Q: What are the target and the starting design?

A: The target is a Tir chaperone protein (CesT) family protein from Succinivibrio: MNTDYEAFSNLVKERFPDTVEGKSGVLSLIFDSISLSIVPVPADPTAVLFRLRVLDLTVLSRAGEFLLAALKGNFFWSGTDGATLSVGKDNMLYLTERRYLNEFPAAEYIESCFEDYARIVNDWRMRGQTYA

The starting design is a 72-residue minibinder: SRFFKRFDRGFDPKLMEEFLKRLEKFVKPFEKMEKKGKTGNDKSKFKAIKAFAKAARQATEFKDAFFEAQKN

The two are predicted to dock like this:
């Protein structure tokens, strides 16, 4: 049985009751001190997009050196375990990944996913400190 | 890793070689810009952010294409 976005969203809200649902079904929450957004993909109802805020690039004194490391981390996705480091218009570094909804038939799969993302975000936050 | 589990449906070395060529295309100029480096110059910081955004968009587009190829 395939999980759709509504079923997925209900699992997230049940497990993480402080989750805020905005317009268009975007879910927002704080997990392990990380701003996490979950975005439905209207063009692909089998998919969901995760977006996690990593750090503010404008406060780094050696932003270029840090961004070179981040670019290499996107290489084969070896430093991100399949996700992609990207930048928004706000000059914040984000970790983003498109996943299939059928990967999340129950809340424990969502919890494991958030824990894995948090580990990656924290690793990059720690690395960013050395370039501040 | 989750990424390598997705490769178990069909690894295409030509697709990976094309990705590496595109990534190297962005890495070389980025290293040159970083080596001219720096001087606390805010202009070079925002140039680096802009270059990274372009490279990250390429990595995302390639992964989306690879993702779609793995559906079958």
């Amino acid at each position: 049985m395939n999980t759709d976005y509504e079923a997925f969203s209900n699992l997230v809200k049940e497990r993480f009751p402080d989750t805020v649902e905005g317009k268009s079904g975007v879910l927002s929450l704080i997990f392990d001190s990380i701003s996490l957004s979950i975005v439905p993909v209207p063009a692909d109802p089998t998919a969901v997009l995760f977006r996690l805020r990593v750090l503010d690039l404008t406060v780094l004194s050696r932003a270029g050196e840090f961004l070179l490391a981040a670019l290499k981390g996107n290489f084969f996705w070896s430093g991100t375990d399949g996700a992609t480091l990207s930048v928004g218009k706000d000059n914040m570094l984000y970790l983003t990944e498109r996943r299939y909804l059928n990967e999340f038939p129950a809340a424990e799969y969502i919890e494991s996913c958030f824990e894995d993302y948090a580990r990656i975000v924290n690793d990059w936050r720690m690395r960013g400190q050395t370039y501040a | 890793s989750r990424f390598f589990k997705r490769f178990d449906r069909g690894f295409d070395p030509k697709l990976m070689e094309e990705f590496l060529k595109r990534l190297e295309k962005f890495v070389k100029p980025f290293e040159k810009m970083e080596k001219k480096g720096k001087t606390g110059n805010d202009k070079s910081k925002f140039k680096a952010i802009k270059a990274f955004a372009k490279a990250a968009r390429q990595a995302t587009e390639f992964k989306d294409a690879f993702f779609e190829a793995q559906k079958n």

All structures and effects on binding here are a model's predictions, not measurements.

Q: How does the binder sit?

A: Its first helix lies by target W77, D81 and G82. Its second runs along target L67, L68, L71, F75 and F76, and its third reaches from target T58 across the strand at L85 to V87 and on to R98. This design is the first reference, and only a variant predicted to bind better replaces it.

Q: E31Y with A55K: keep or toss, binding-wise?

A: Toss; predicted binding is far worse. Binder E31 rests on target L68, while A55 just grazes target L71. The variant has no reliable pose. A long, charged lysine may fit poorly beside that leucine, but either substitution could be responsible.

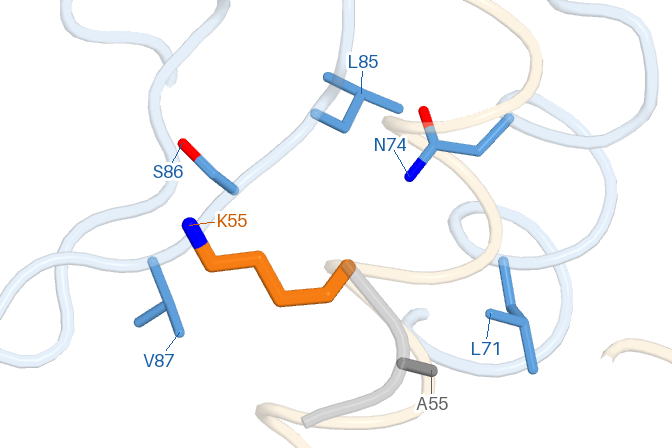
A55K laid onto the reference pose near target L71, N74 and S86, with the old side chain gray, the new one orange and target residues blue. Here and below, any dashes link polar atoms that lie close in one sampled model; the text follows the consensus of the predictions, so the two can differ.

Q: Could R2P weaken the interaction with the target?

A: Unlikely; it should stay similar. Binder R2 forms salt bridges with target D81 and E97, and proline makes no lasting contact. The arginine also sits near the positive target R99, which may offset its benefit.

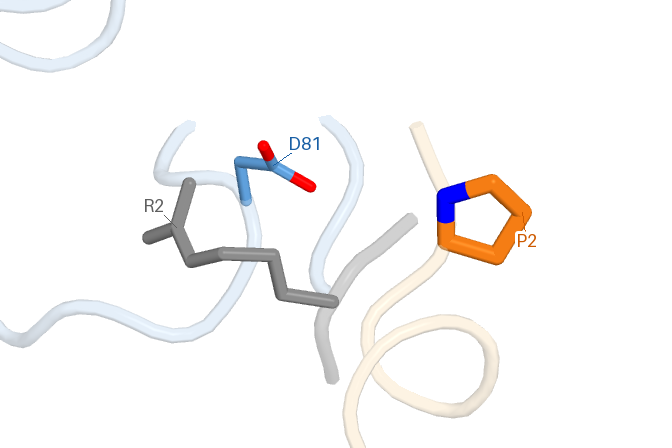
R2P by target D81, with the old binder laid onto the new pose.

Q: What's the verdict on L23H?

A: Favourable: predicted binding improves greatly, making this the reference. The leucine touches target L71 and F75, the histidine only F75. Meanwhile, binder F11 and F19 gain contact with target F76, and F19 with F75 too. The histidine may help seat the binder against this aromatic loop.

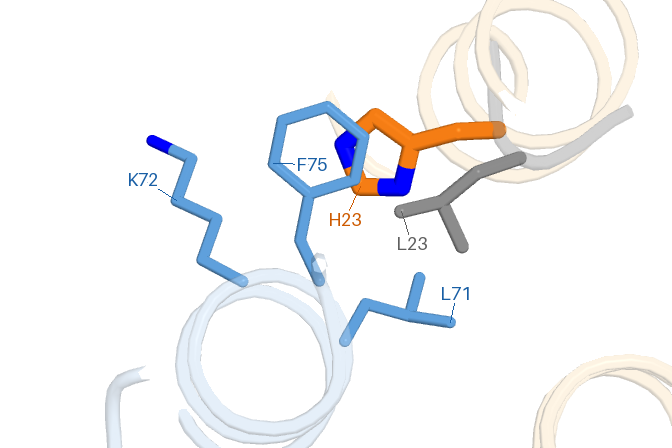
L23H beside target L71, K72 and F75.

Q: Is binding impaired by L20F with A59K?

A: Yes, severely in the prediction. Binder L20 lies against target F75 and F76, and A59 brushes target W77 and T84. Afterwards, no dependable pose emerges. Both replacements are larger, so crowding is plausible, as is the cost of burying a charge.

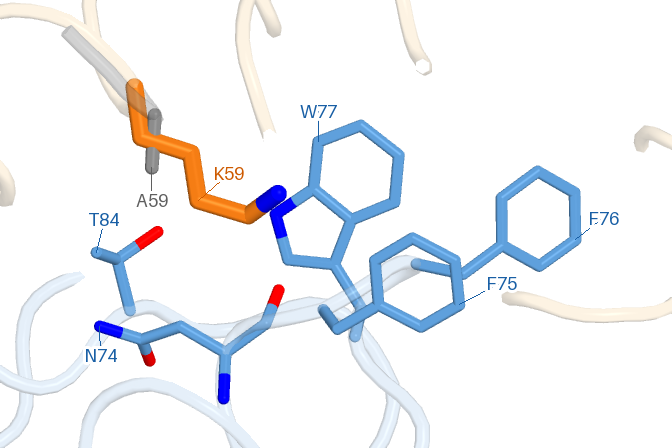
A59K near target N74, W77 and T84.

Q: D64E: keep or toss?

A: Either. Predicted binding is about the same, so the reference stands. Both acids form a salt bridge with target R98, which apparently accommodates either length.

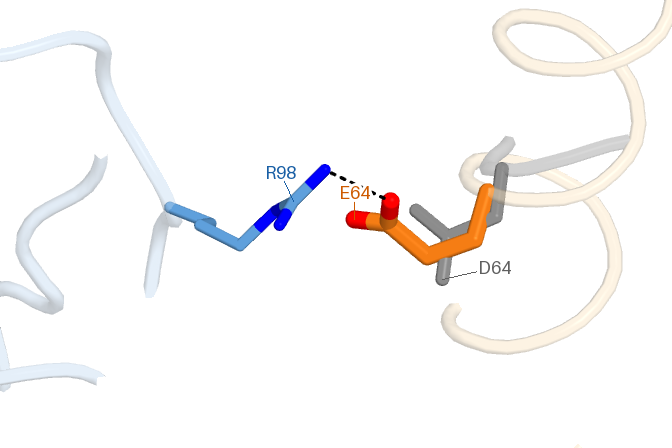
D64E beside target R98.

Q: Could F11Y with K63M weaken the interaction?

A: Yes, it likely weakens it greatly. Binder F11 contacts target F76, while K63 lies on target W77, hydrogen-bonds to the G82 backbone and pairs with E97. The variant finds no convincing pose. Methionine cannot make those polar links, though the tyrosine's added hydroxyl may also contribute.

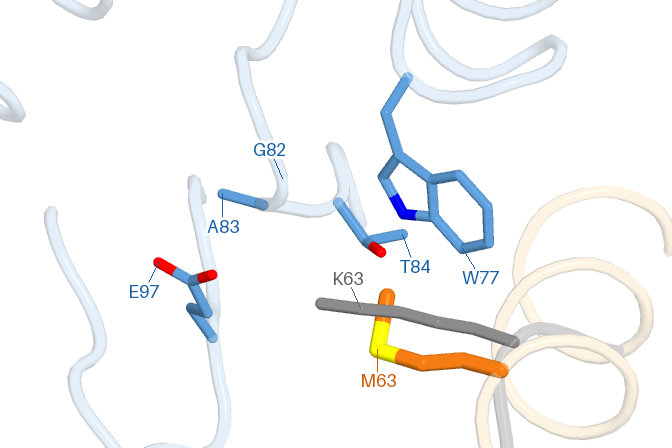
K63M near target W77, G82 and E97.

Q: What's the verdict on F46L?

A: Neutral, with little predicted change. The phenylalanine leans on target T58, whereas leucine only skims target N91. The ring seems dispensable.

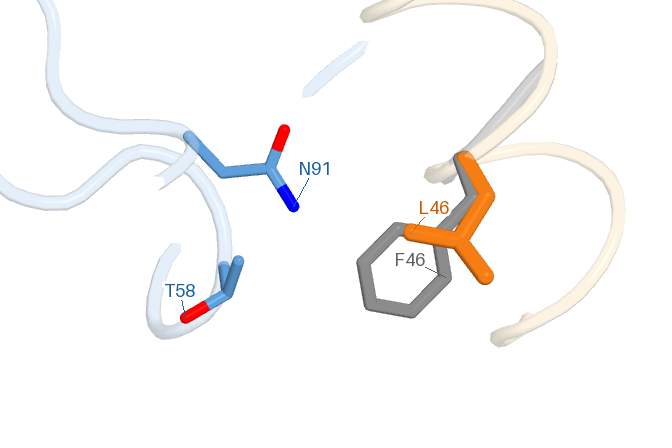
F46L near target T58 and N91.

Q: Is binding impaired by I49F with K63R?

A: Not at all; it's predicted to improve, and both substitutions enter the reference. Binder I49 touches only target L57, but phenylalanine also reaches T58, A63, L67 and N91, apparently filling spare room. Binder R63 keeps the lysine's contacts and adds a hydrogen bond to the backbone of target R98. Either could account for the gain.

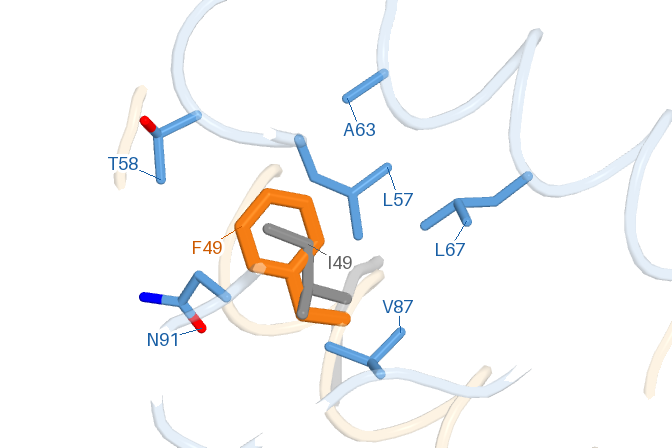
I49F among target L57, T58, A63, L67 and N91.

Q: E34D with F62I: keep or toss?

A: Toss; computed binding drops sharply. Binder D34 stays against target E65 and adds a hydrogen bond to its backbone. Binder F62 grazes target W77, while isoleucine has no stable contact. Elsewhere, binder F19 loses target W77, and binder D64 its salt bridge to target R98. The damage may therefore come from a shift in seating.

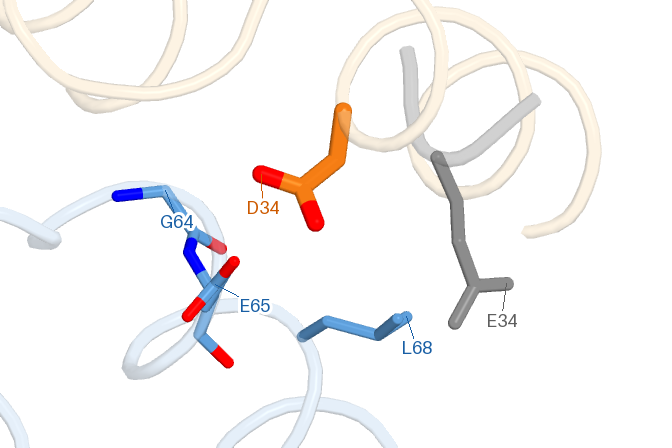
E34D near target G64, E65 and L68, with the old binder laid onto the new pose.

Q: Could F46R weaken the interaction?

A: Unlikely; it should hold roughly level. Binder F46 now touches target N91, and arginine finds no regular partner. As with leucine, this suggests a peripheral position.

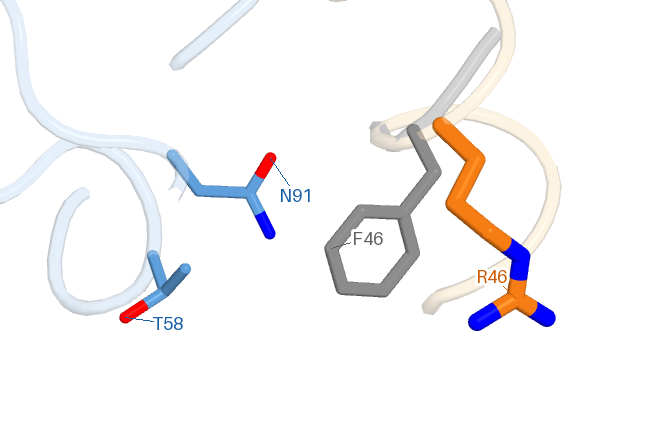
F46R near target T58 and N91.

Q: What's the verdict on L20Q with F52R?

A: Unfavourable, with far weaker predicted binding. Binder L20 contacts target F75, and F52 nestles among target L67, A70, L71, L85, S86 and V87. The variant cannot be placed reliably. A charge in that largely hydrophobic pocket is the likelier cause, though the glutamine isn't tested alone.

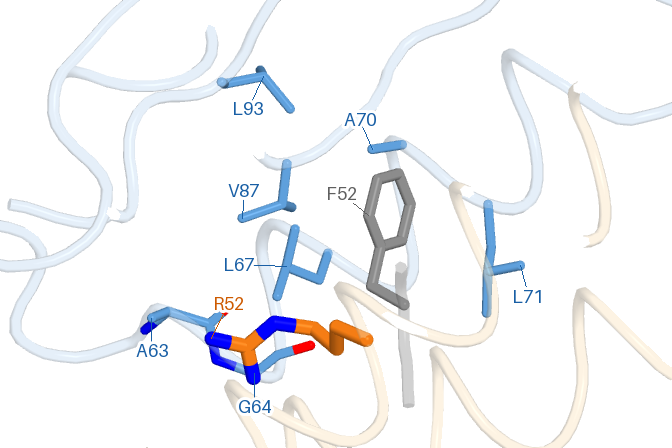
F52R laid onto the reference pose near target L67, A70, L71 and V87.

Q: Is binding impaired by E34I?

A: Yes, it's predicted to weaken. Isoleucine keeps the contact with target E65 and adds G64, while binder F66 loses target F76. Removing an acid next to another acid might seem helpful, and the contacts don't clearly explain the decline.

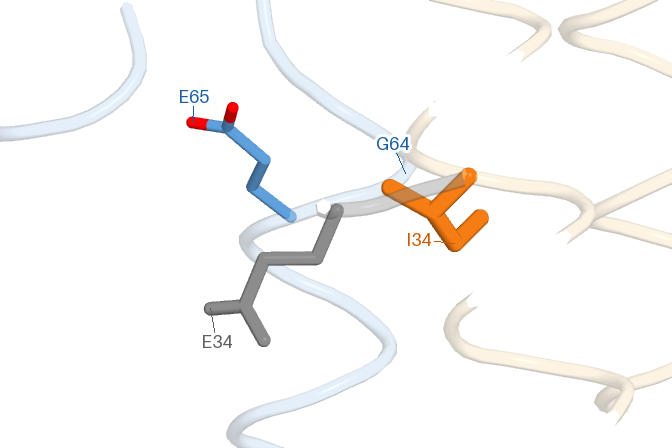
E34I by target G64 and E65, with the old binder laid onto the new pose.

Q: F3Y with F19H: keep or toss?

A: Toss; modelled binding is much worse. Binder Y3 keeps target W77 and G82 but loses D81. Binder F19 spans target F75, F76 and W77, whereas histidine reaches only F75. Binder F11 and F66 also leave target F76. Poorer coverage of the aromatic loop is a plausible cause, with the blame undivided.

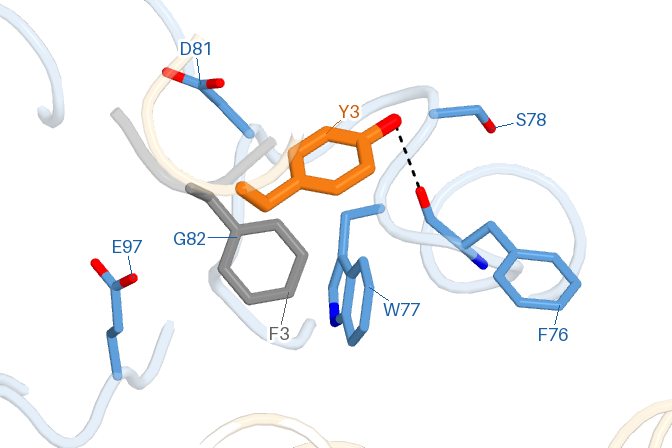
F3Y near target W77, D81 and G82.

Q: Could L20T with A59I weaken the interaction?

A: Unlikely; it should strengthen it, so this becomes the reference. Threonine retains the leucine's contact with target F75. Isoleucine settles against target N74 and W77, where alanine hardly reaches. Binder H23 also gains a hydrogen bond to the backbone of target L71. The pair may allow a closer fit, but neither earns the credit alone.

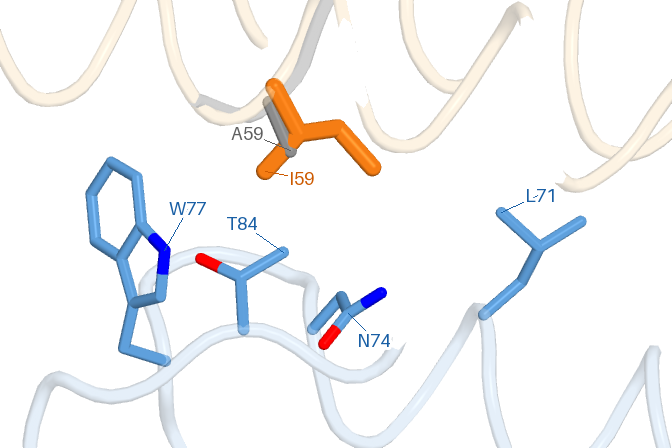
A59I among target L71, N74, W77 and T84.

Q: What's the verdict on F52A?

A: Unfavourable: predicted binding falls steeply. Of the pocket that phenylalanine fills, alanine touches only target L67. This lone substitution points to the ring as an anchor, probably because it buries so much nonpolar surface.

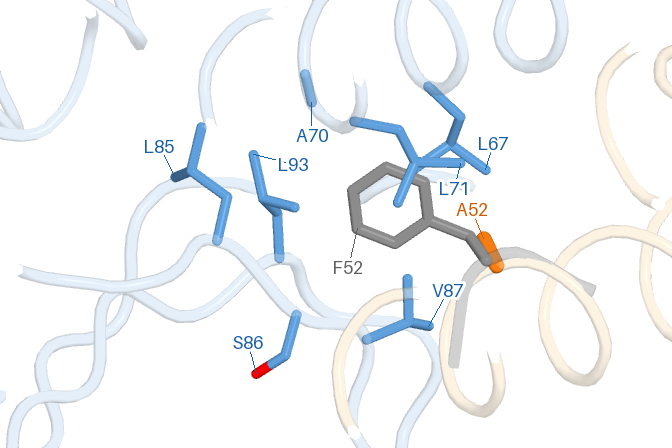
F52A among target L67, A70, L71, L85 and V87.

Q: Is binding impaired by I59A with T60H?

A: No, it's roughly preserved in the model, and the reference stays. Alanine gives up the close fit to target N74 and W77. Histidine presses on target T84, which threonine only brushes, and hydrogen-bonds to target T96. The changes may cancel, or the isoleucine may matter little.

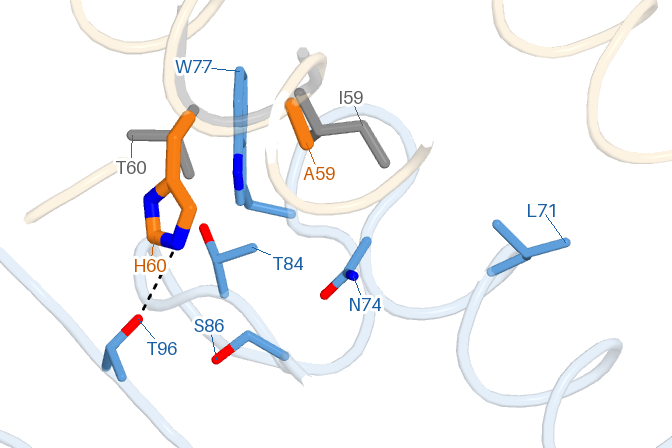
I59A and T60H near target N74, W77, T84 and T96.

Q: K71R: keep or toss?

A: Either. Predicted binding hardly moves, and the lysine stays. In this reference, neither side chain has a persistent target contact, and the charge is unchanged.

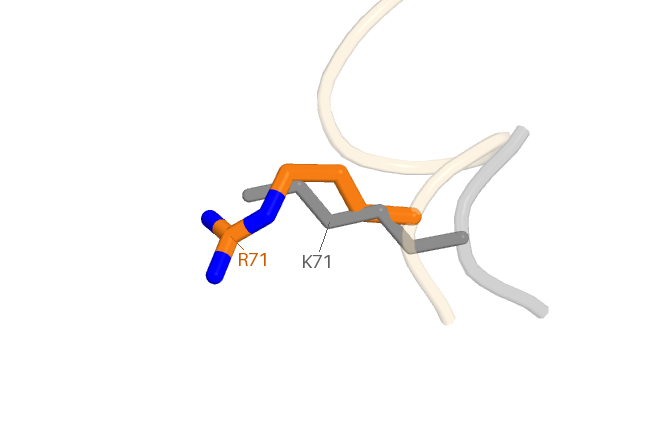
K71R, with no target residue close enough to be drawn.

Q: Could F30L weaken the interaction?

A: Unlikely; it should remain comparable, leaving the reference unchanged. Both side chains lie against target L67, L68 and L71. This leucine-rich surface seems satisfied by a nonpolar partner without a ring.

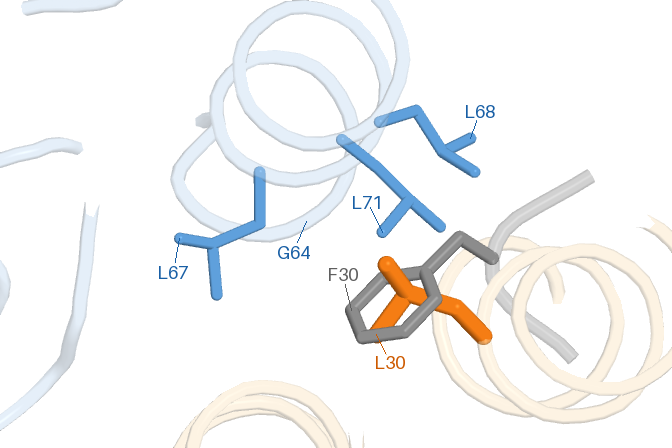
F30L beside target L67, L68 and L71.

Q: Which design comes out best overall?

A: The one carrying L20T, L23H, I49F, A59I and K63R. It has a confidently modelled interface and is predicted to bind far better than the start.

Its sequence is: SRFFKRFDRGFDPKLMEEFTKRHEKFVKPFEKMEKKGKTGNDKSKFKAFKAFAKAARQITEFRDAFFEAQKN

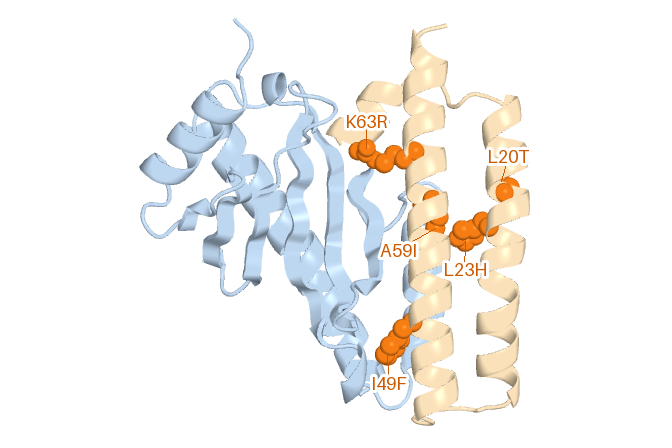
The final complex, with the target pale blue, the binder pale orange and the side chains that differ from the start as orange spheres.

Q: What does this target want from a binder?

A: The predictions favour a large nonpolar anchor, binder F52, in the pocket around target L67, A70, L71 and V87, with phenylalanine or leucine nearby at binder position 30. They also favour covering target F75, F76 and W77 with rings such as binder F3, F11 and F19, with histidine at binder position 23.

Binder F49 and R63 help as a pair, offering bulk near target L57 and a positive hydrogen-bond donor near target E97. Binder T20 and I59 are likewise supported only together. Binder positions 2, 46, 64 and 71 tolerate the replacements tried.

The predictions argue against shrinking binder F52 or replacing binder E34. Less certainly, since these come from paired substitutions, they discourage positive charges at binder positions 52, 55 and 59, removing the charge at 63, and thinning the cover over the target's aromatic loop.